Designing a minibinder against a STAS/SEC14 domain-containing protein

How does a small helical protein recognize a surface where aromatic rings lie among polar and charged groups? Burying the rings is favorable, but a polar group stripped of water needs a new partner. A mostly helical site on the STAS/SEC14 domain-containing protein of Phototrophicus methaneseepsis poses this problem.

Target sequence: MPVKVTRDPELPLLMATLTGEVVVEDIVEIFRRSEELMTPEDDELFRITYVGDAHTTFPEMFKAIQNATLKSGASILDQRIHTIFVGSSTWITFARNAMLQRGLEIPAFENMAMAMEYIHWRLDEATMRKQASKAQ

Starting minibinder, 89 residues: SKEENLKLLSQIKEVIEEQIKEFEKEKNSKVVKTLKKLLDQVEDMMEKIENGDDDDDEEDISEKIEEIKAEFVIVVINYYEYDDDDDDN

In silico complex, binder last:
């Protein structure tokens, strides 16, 4: 299966992995499966989208971005979810630039170790910070 | 390579054509007009590459393709009405 989505047992973290031949339905599955793994107690989660040895085409990637900006639960636009890209694929750069056009800056890292360091830093900082409401 | 650029342009053309059909179905004539301009640009580039004697080298062609991809994504993702009288921003 080119897509797998799991939930970390300890951290507020969803793990989405893309490998093989990826089509738009695999990206939509990330959103659908993420929502299934969320609970009513979840108010903020990180979601790593790891792009491994994945192959796709521009038409499929474009459709994926298009679907990511649609109103749906657990999408990239969901305020509860902080998306992080991991990998070195040029598709990550393309997707990041597209979301920036919608005002969403998505961090990206070359490997999982860097992404996990970022997440731990963010969790430590959030523990020290006020519970300020997210600006709307 | 010119074969890779032609393949990518062909893929971009196909997606633009699909989006034109979608926005025509939604009666968004201003977005359709903008997408048709992008389609003309893509077809023009493909014709120049197929004819084998364009003025641009491989890096310039690749850069223009990336610009078209970026503009296309902006038009569709924002799906704002564009008025050609005001400029394509």
């Amino acid at each position: 299966m080119p897509v797998k989505v799991t939930r970390d047992p300890e951290l507020p973290l969803l793990m989405a992995t893309l490998t093989g031949e990826v089509v738009v339905e695999d990206i939509v599955e990330i959103f659908r499966r993420s929502e299934e793994l969320m609970t009513p107690e979840d108010d903020e989660l990180f979601r790593i989208t790891y792009v491994g040895d994945a192959h796709t085409t521009f038409p499929e990637m474009f459709k994926a971005i298009q679907n990511a900006t649609l109103k749906s639960g657990a999408s990239i636009l969901d305020q509860r979810i902080h998306t992080i890209f991991v990998g070195s694929s040029t598709w990550i750069t393309f997707a990041r630039n597209a979301m920036l056009q919608r005002g969403l800056e998505i961090p990206a890292f070359e490997n999982m170790a860097m992404a996990m360091e970022y997440i731990h830093w963010r969790l430590d900082e959030a523990t020290m910070r006020k519970q300020a409401s997210k600006a709307q | 390579s010119k074969e890779e650029n032609l393949k990518l342009l062909s893929q971009i053309k196909e997606v633009i054509e699909e989006q034109i059909k979608e926005f025509e179905k939604e009666k968004n004539s201003k977005v359709v007009k903008t997408l048709k301009k992008l389609l003309d640009q893509v077809e023009d580039m493909m014709e120049k590459i197929e004819n084998g004697d364009d003025d641009d080298d491989e890096e310039d062609i690749s850069e223009k393709i990336e610009e078209i991809k970026a503009e296309f994504v902006i038009v569709v993702i924002n799906y704002y009405e564009y008025d050609d009288d005001d400029d394509d921003n």

Every structure and binding outcome here is computed, with no affinity measurement behind it. Each variant is made from the working design, the best so far. Residues belong to the binder unless marked as the target's.

The starting design has no reliable pose, so its contacts are unknown. Is binding preserved with Q11->F, in helix 1?

Prediction: No, it is reduced. The added aromatic ring does not establish a pose.

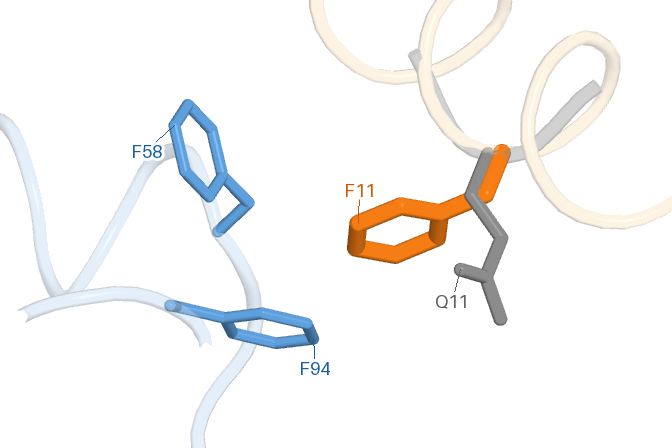
Q11->F near target F58 and F94 (blue), with the old side chain gray, the new one orange and the old binder overlaid on the new pose. Here and below, any dashes link polar atoms that lie close in one sampled model; the discussion ignores those that don't recur across predictions.

Does Q19->P, also in helix 1, bind better or worse than the working design?

Prediction: Worse. The pose remains uncertain, and proline may disrupt the helix.

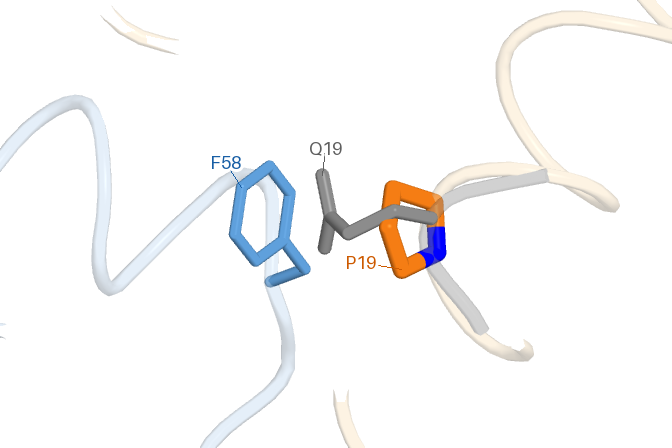
Q19->P near target F58, with the old binder overlaid on the new pose.

After V76->L, in helix 3, does the binder bind more or less avidly?

Prediction: Less avidly, it seems. There is no dependable pose to explain why.

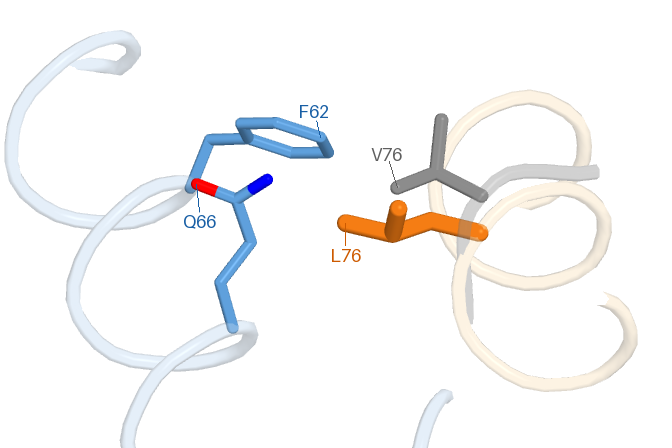
V76->L with target F62 and Q66.

Is binding preserved with I77->Q, one position further along?

Prediction: No, it falls, and the pose stays unresolved. Losing a hydrophobic side chain may be the cost.

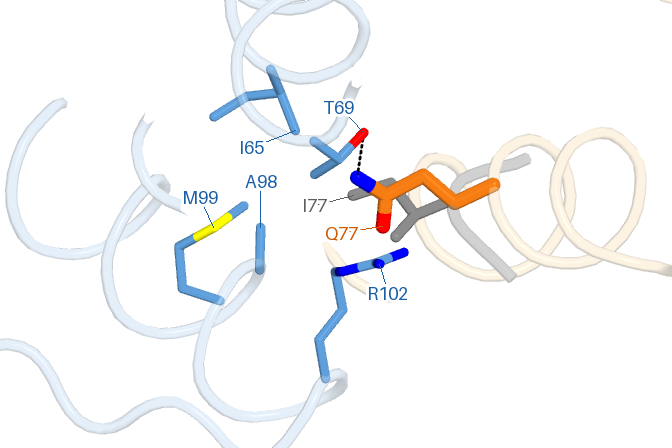
I77->Q with target I65, T69, A98 and R102.

Does the smaller replacement I77->S bind better or worse than the working design?

Prediction: Worse, again without a settled pose. Both polar replacements lose ground, suggesting a hydrophobic preference here.

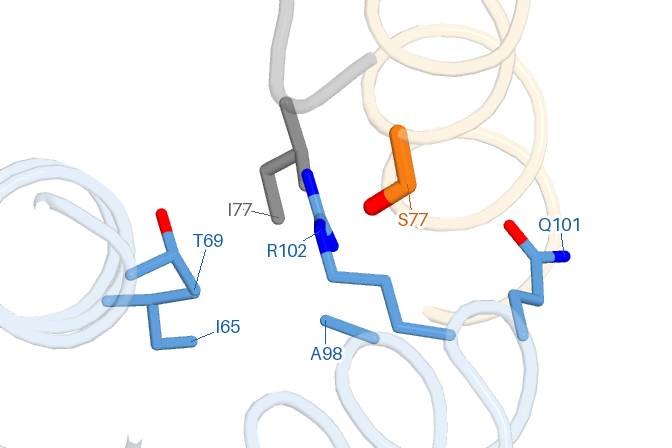
I77->S with target I65, T69, A98 and R102.

V73->T exchanges a methyl group for a hydroxyl in helix 3. Is binding more or less avid?

Prediction: More avid, and the mutation is kept. A credible pose appears, with T73 against target F62 and F94. Without an earlier pose to compare, the hydroxyl's role is unclear.

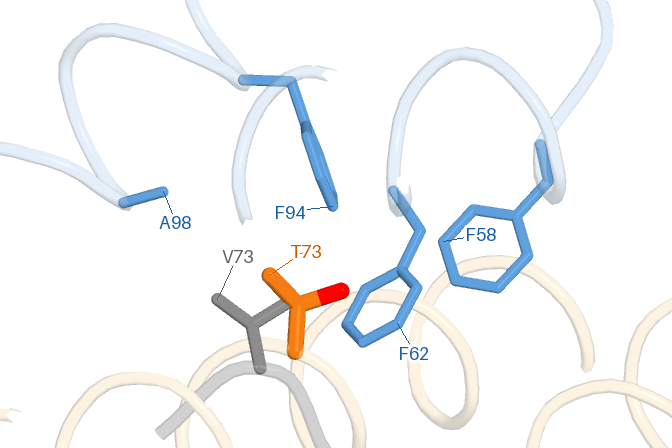
V73->T with target F58, F62, F94 and A98.

A70, in helix 3, only grazes target F94. Is binding preserved with A70->L?

Prediction: Preserved and greatly improved, so L70 joins the working design. It rests against target F94, N97 and A98, while T73 gains target I65. Leucine probably fills space that alanine leaves empty, burying more nonpolar surface.

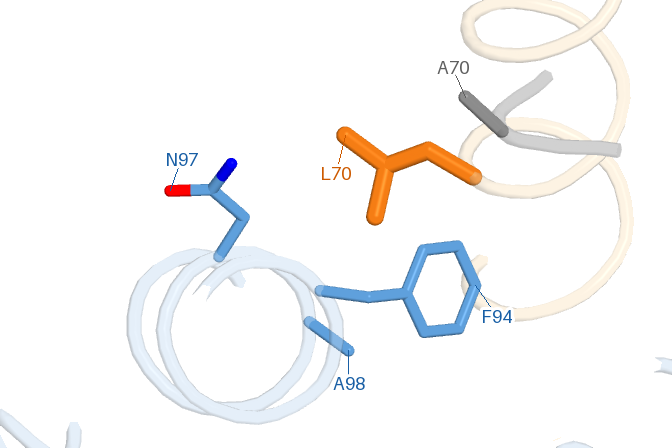
A70->L with target F94, N97 and A98.

In helix 3, K69 contacts target F58 and F94, and N78 brushes target R102. I77 meets target I65, T69, A98 and R102, with a backbone hydrogen bond to that arginine. Does K69->M + I77->A + N78->D bind better or worse?

Prediction: Worse. M69 retains only target F58, and A77 merely skims target Q66 and R102. Losing the isoleucine's packing plausibly outweighs a new salt bridge from D78 to target R102 and a contact between V15 and target F58.

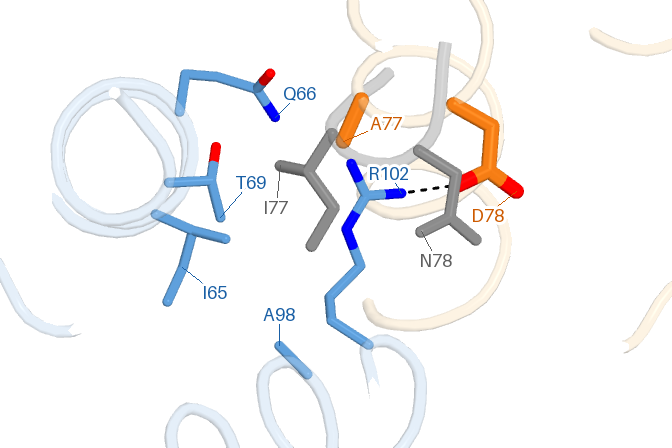
I77->A + N78->D with target I65, T69, A98 and R102.

Q19 lies against target F62 and hydrogen-bonds to target Q66. F72, in helix 3, contacts target F58 and F62, while N78 brushes target R102. After Q19->Y + F72->I + N78->D, is binding more or less avid?

Prediction: Far less avid, and the pose becomes unreliable. Bulky tyrosine may not fit where glutamine does, though no mutation is tested alone.

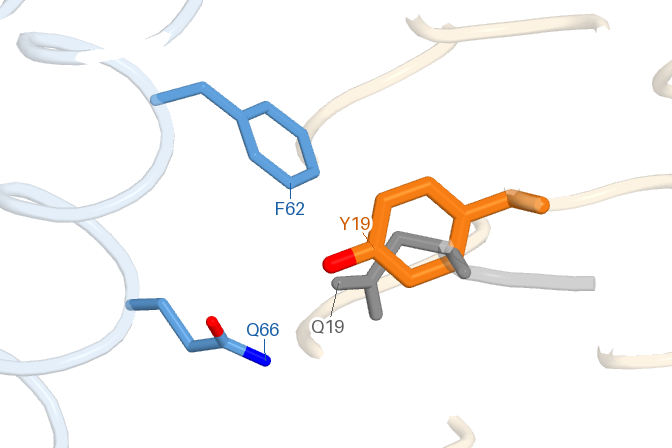
Q19->Y with target F62 and Q66.

F72 sits against target F58 and F62, and Y80, in the same helix, grazes target Q66. Is binding preserved with F72->A + Y80->W?

Prediction: Yes, essentially, and the working design stands. A72 hardly reaches target F62, W80 makes no lasting contact, and V15 gains target F58. The ring at position 72 appears dispensable.

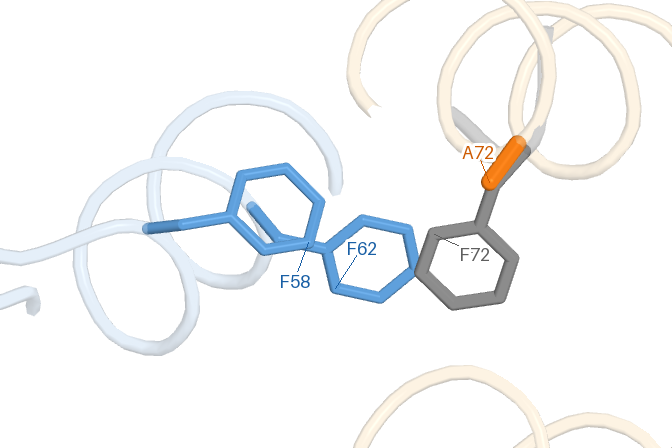
F72->A with target F58 and F62.

I12, in helix 1, touches target F58, and K69 touches target F58 and F94. Does I12->V + K69->M bind better or worse?

Prediction: Better, and both mutations carry forward. V12 keeps target F58 and V15 gains it, while M69 spans target F58, W91 and F94. T73 loses target F94. Uncharged methionine probably suits these rings better than lysine, but its share cannot be separated from valine's.

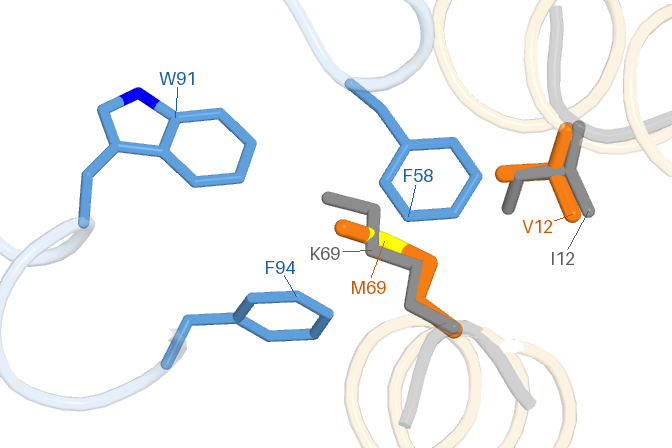
I12->V + K69->M with target F58, W91 and F94.

Q11 rests on target P59, and V12 on target F58. After Q11->E + V12->P, is binding more or less avid?

Prediction: Much less avid. E11 contacts target T57 and P59. Target F58 still meets P12 but trades binder V15 and F72 for binder I65 and E66, and M69 loses target W91. Proline, lacking a backbone amide hydrogen, likely distorts helix 1 and shifts the packing.

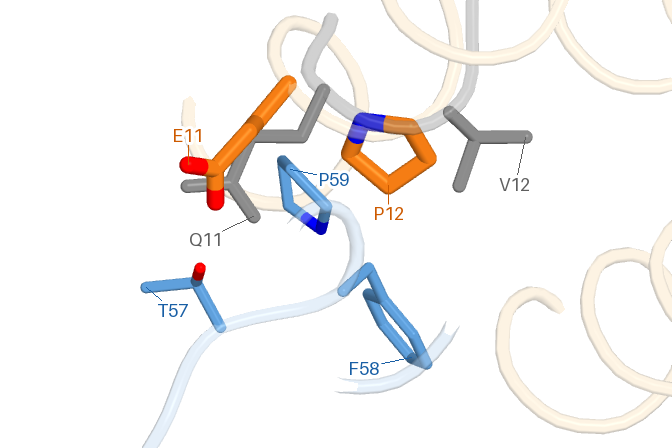
Q11->E + V12->P with target T57, F58 and P59.

Along helix 3, E66 grazes target F94, F72 contacts target F58 and F62, and I74 meets target Q101. Is binding preserved with E66->M + F72->L + I74->N?

Prediction: Preserved and improved, so all three are kept. M66 lies against target T93 and F94, while L72 and N74 retain their predecessors' partners. Q11 gains target T57 and a hydrogen bond to the backbone of target F58, and L70 gains a backbone hydrogen bond to target Q101. M69 loses target W91, and T73 loses target F62 and I65. Replacing a charge with methionine beside an aromatic ring may help, though the credit belongs to the set.

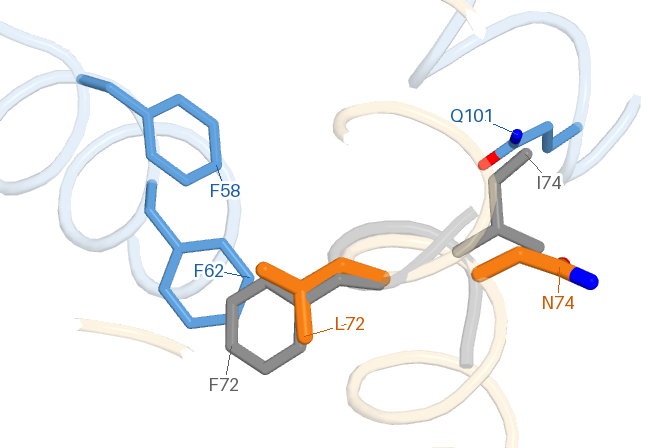
F72->L + I74->N with target F58, F62 and Q101.

M69 contacts target F58 and F94, N74 meets target Q101, and V76 touches target F62. Does M69->E + N74->Y + V76->L bind better or worse?

Prediction: Far worse. All three positions keep their partners and T73 regains target F62 and I65, but L72 loses target F62 and L70 loses its hydrogen bond. A carboxylate between aromatic rings is the likeliest cost. V76->L, unfavorable alone earlier, may add to it.

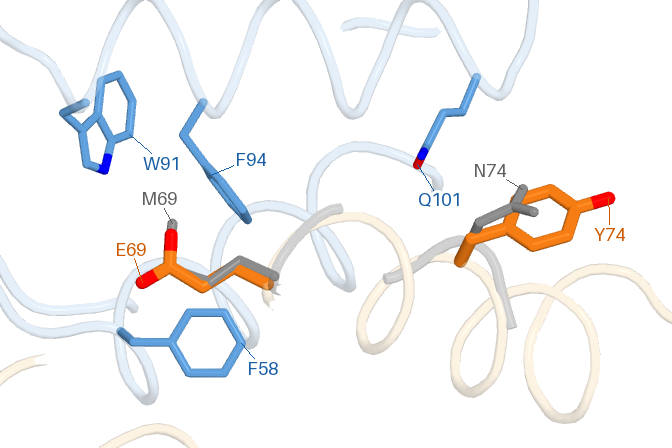
M69->E + N74->Y with target F58, W91, F94 and Q101.

N74 lies against target Q101. After N74->H, is binding more or less avid?

Prediction: Apparently neither, so N74 stays. H74 keeps the contact and adds a backbone hydrogen bond to target Q101, which may only replace one with water.

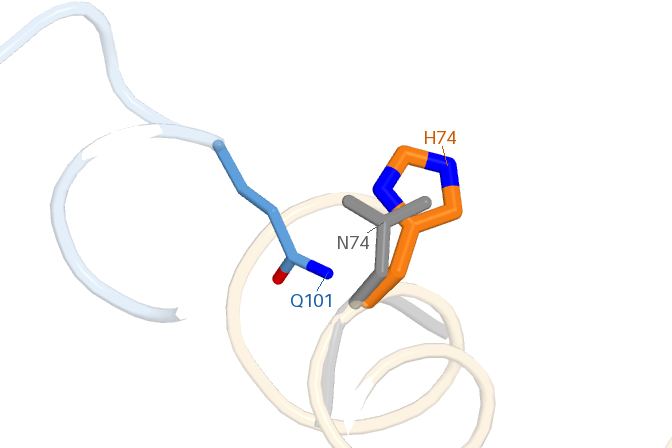
N74->H with target Q101.

Neither Q41, in helix 2, nor D84, in a loop, consistently touches the target. Is binding preserved with Q41->M + D84->R?

Prediction: Yes, essentially, and neither mutation is adopted. Both positions still lack stable contacts, which probably explains the result. Elsewhere, M69 regains target W91, T73 regains target F62 and I65, and L70 loses its hydrogen bond.

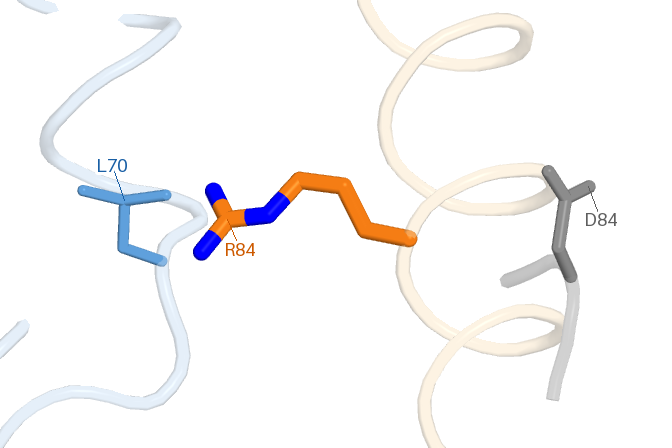
D84->R with the target's L70, the old binder overlaid on the new pose.

Q11 contacts target T57 and P59 and hydrogen-bonds to the backbone of target F58, while N78 has no steady partner. Does Q11->E + N78->D bind better or worse?

Prediction: Neither; it is about the same, and the working design stands. E11 keeps glutamine's interactions, and D78 forms a salt bridge with target R102. M69 regains target W91 and T73 regains target F62 and I65, but L70 loses its hydrogen bond and I77 loses target I65. These changes may cancel. Tolerance of E11 also points to proline as the trouble in Q11->E + V12->P.

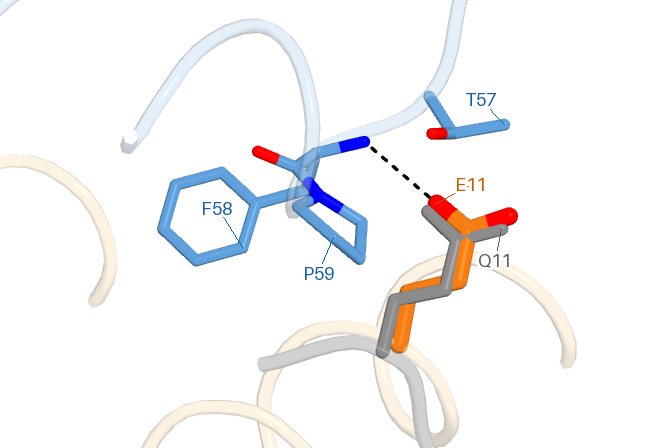
Q11->E with target T57, F58 and P59.

The best design overall carries I12->V + E66->M + K69->M + A70->L + F72->L + V73->T + I74->N. It has a confidently modelled interface and is predicted to bind far better than the start.

Final sequence: SKEENLKLLSQVKEVIEEQIKEFEKEKNSKVVKTLKKLLDQVEDMMEKIENGDDDDDEEDISEKIMEIMLELTNVVINYYEYDDDDDDN

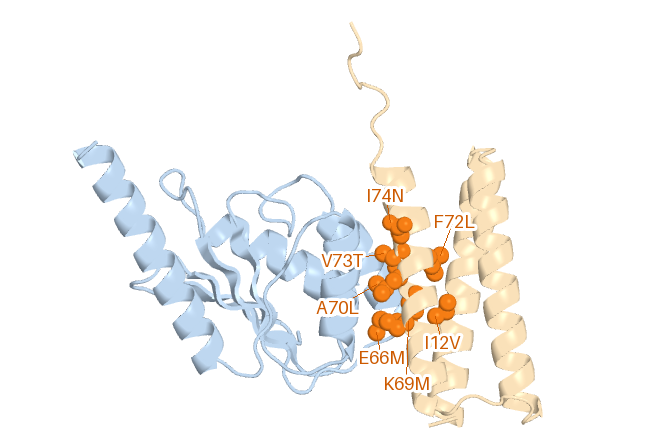
The final complex, with the target pale blue, the binder pale orange and side chains that differ from the start as orange spheres.

The predictions favor a binder that covers target F58, F62 and F94 with nonpolar side chains from helices 1 and 3. Leucine at 70 has the strongest individual support, and methionines at 66 and 69 join it around target F94. V12, V15, M69 and L72 surround target F58, while V15, Q19, L72 and V76 cover target F62. Position 77 appears to need a sizeable hydrophobic residue, with isoleucine meeting target I65. Threonine is favored over valine at 73, although the final contacts do not explain why.

Polar residues complete the modelled interface. Glutamine or glutamate at 11 hydrogen-bonds to the target backbone, asparagine or histidine at 74 meets target Q101, and E81 forms a salt bridge with target R102. Variants adding another salt bridge from position 78 show no predicted gain. The predictions argue against proline in helix 1 and, in the starting design, against phenylalanine at 11, leucine at 76 and polar residues at 77. Less certainly, because they appear only alongside other mutations, tyrosine at 19, glutamate at 69 and alanine at 77 are also best avoided.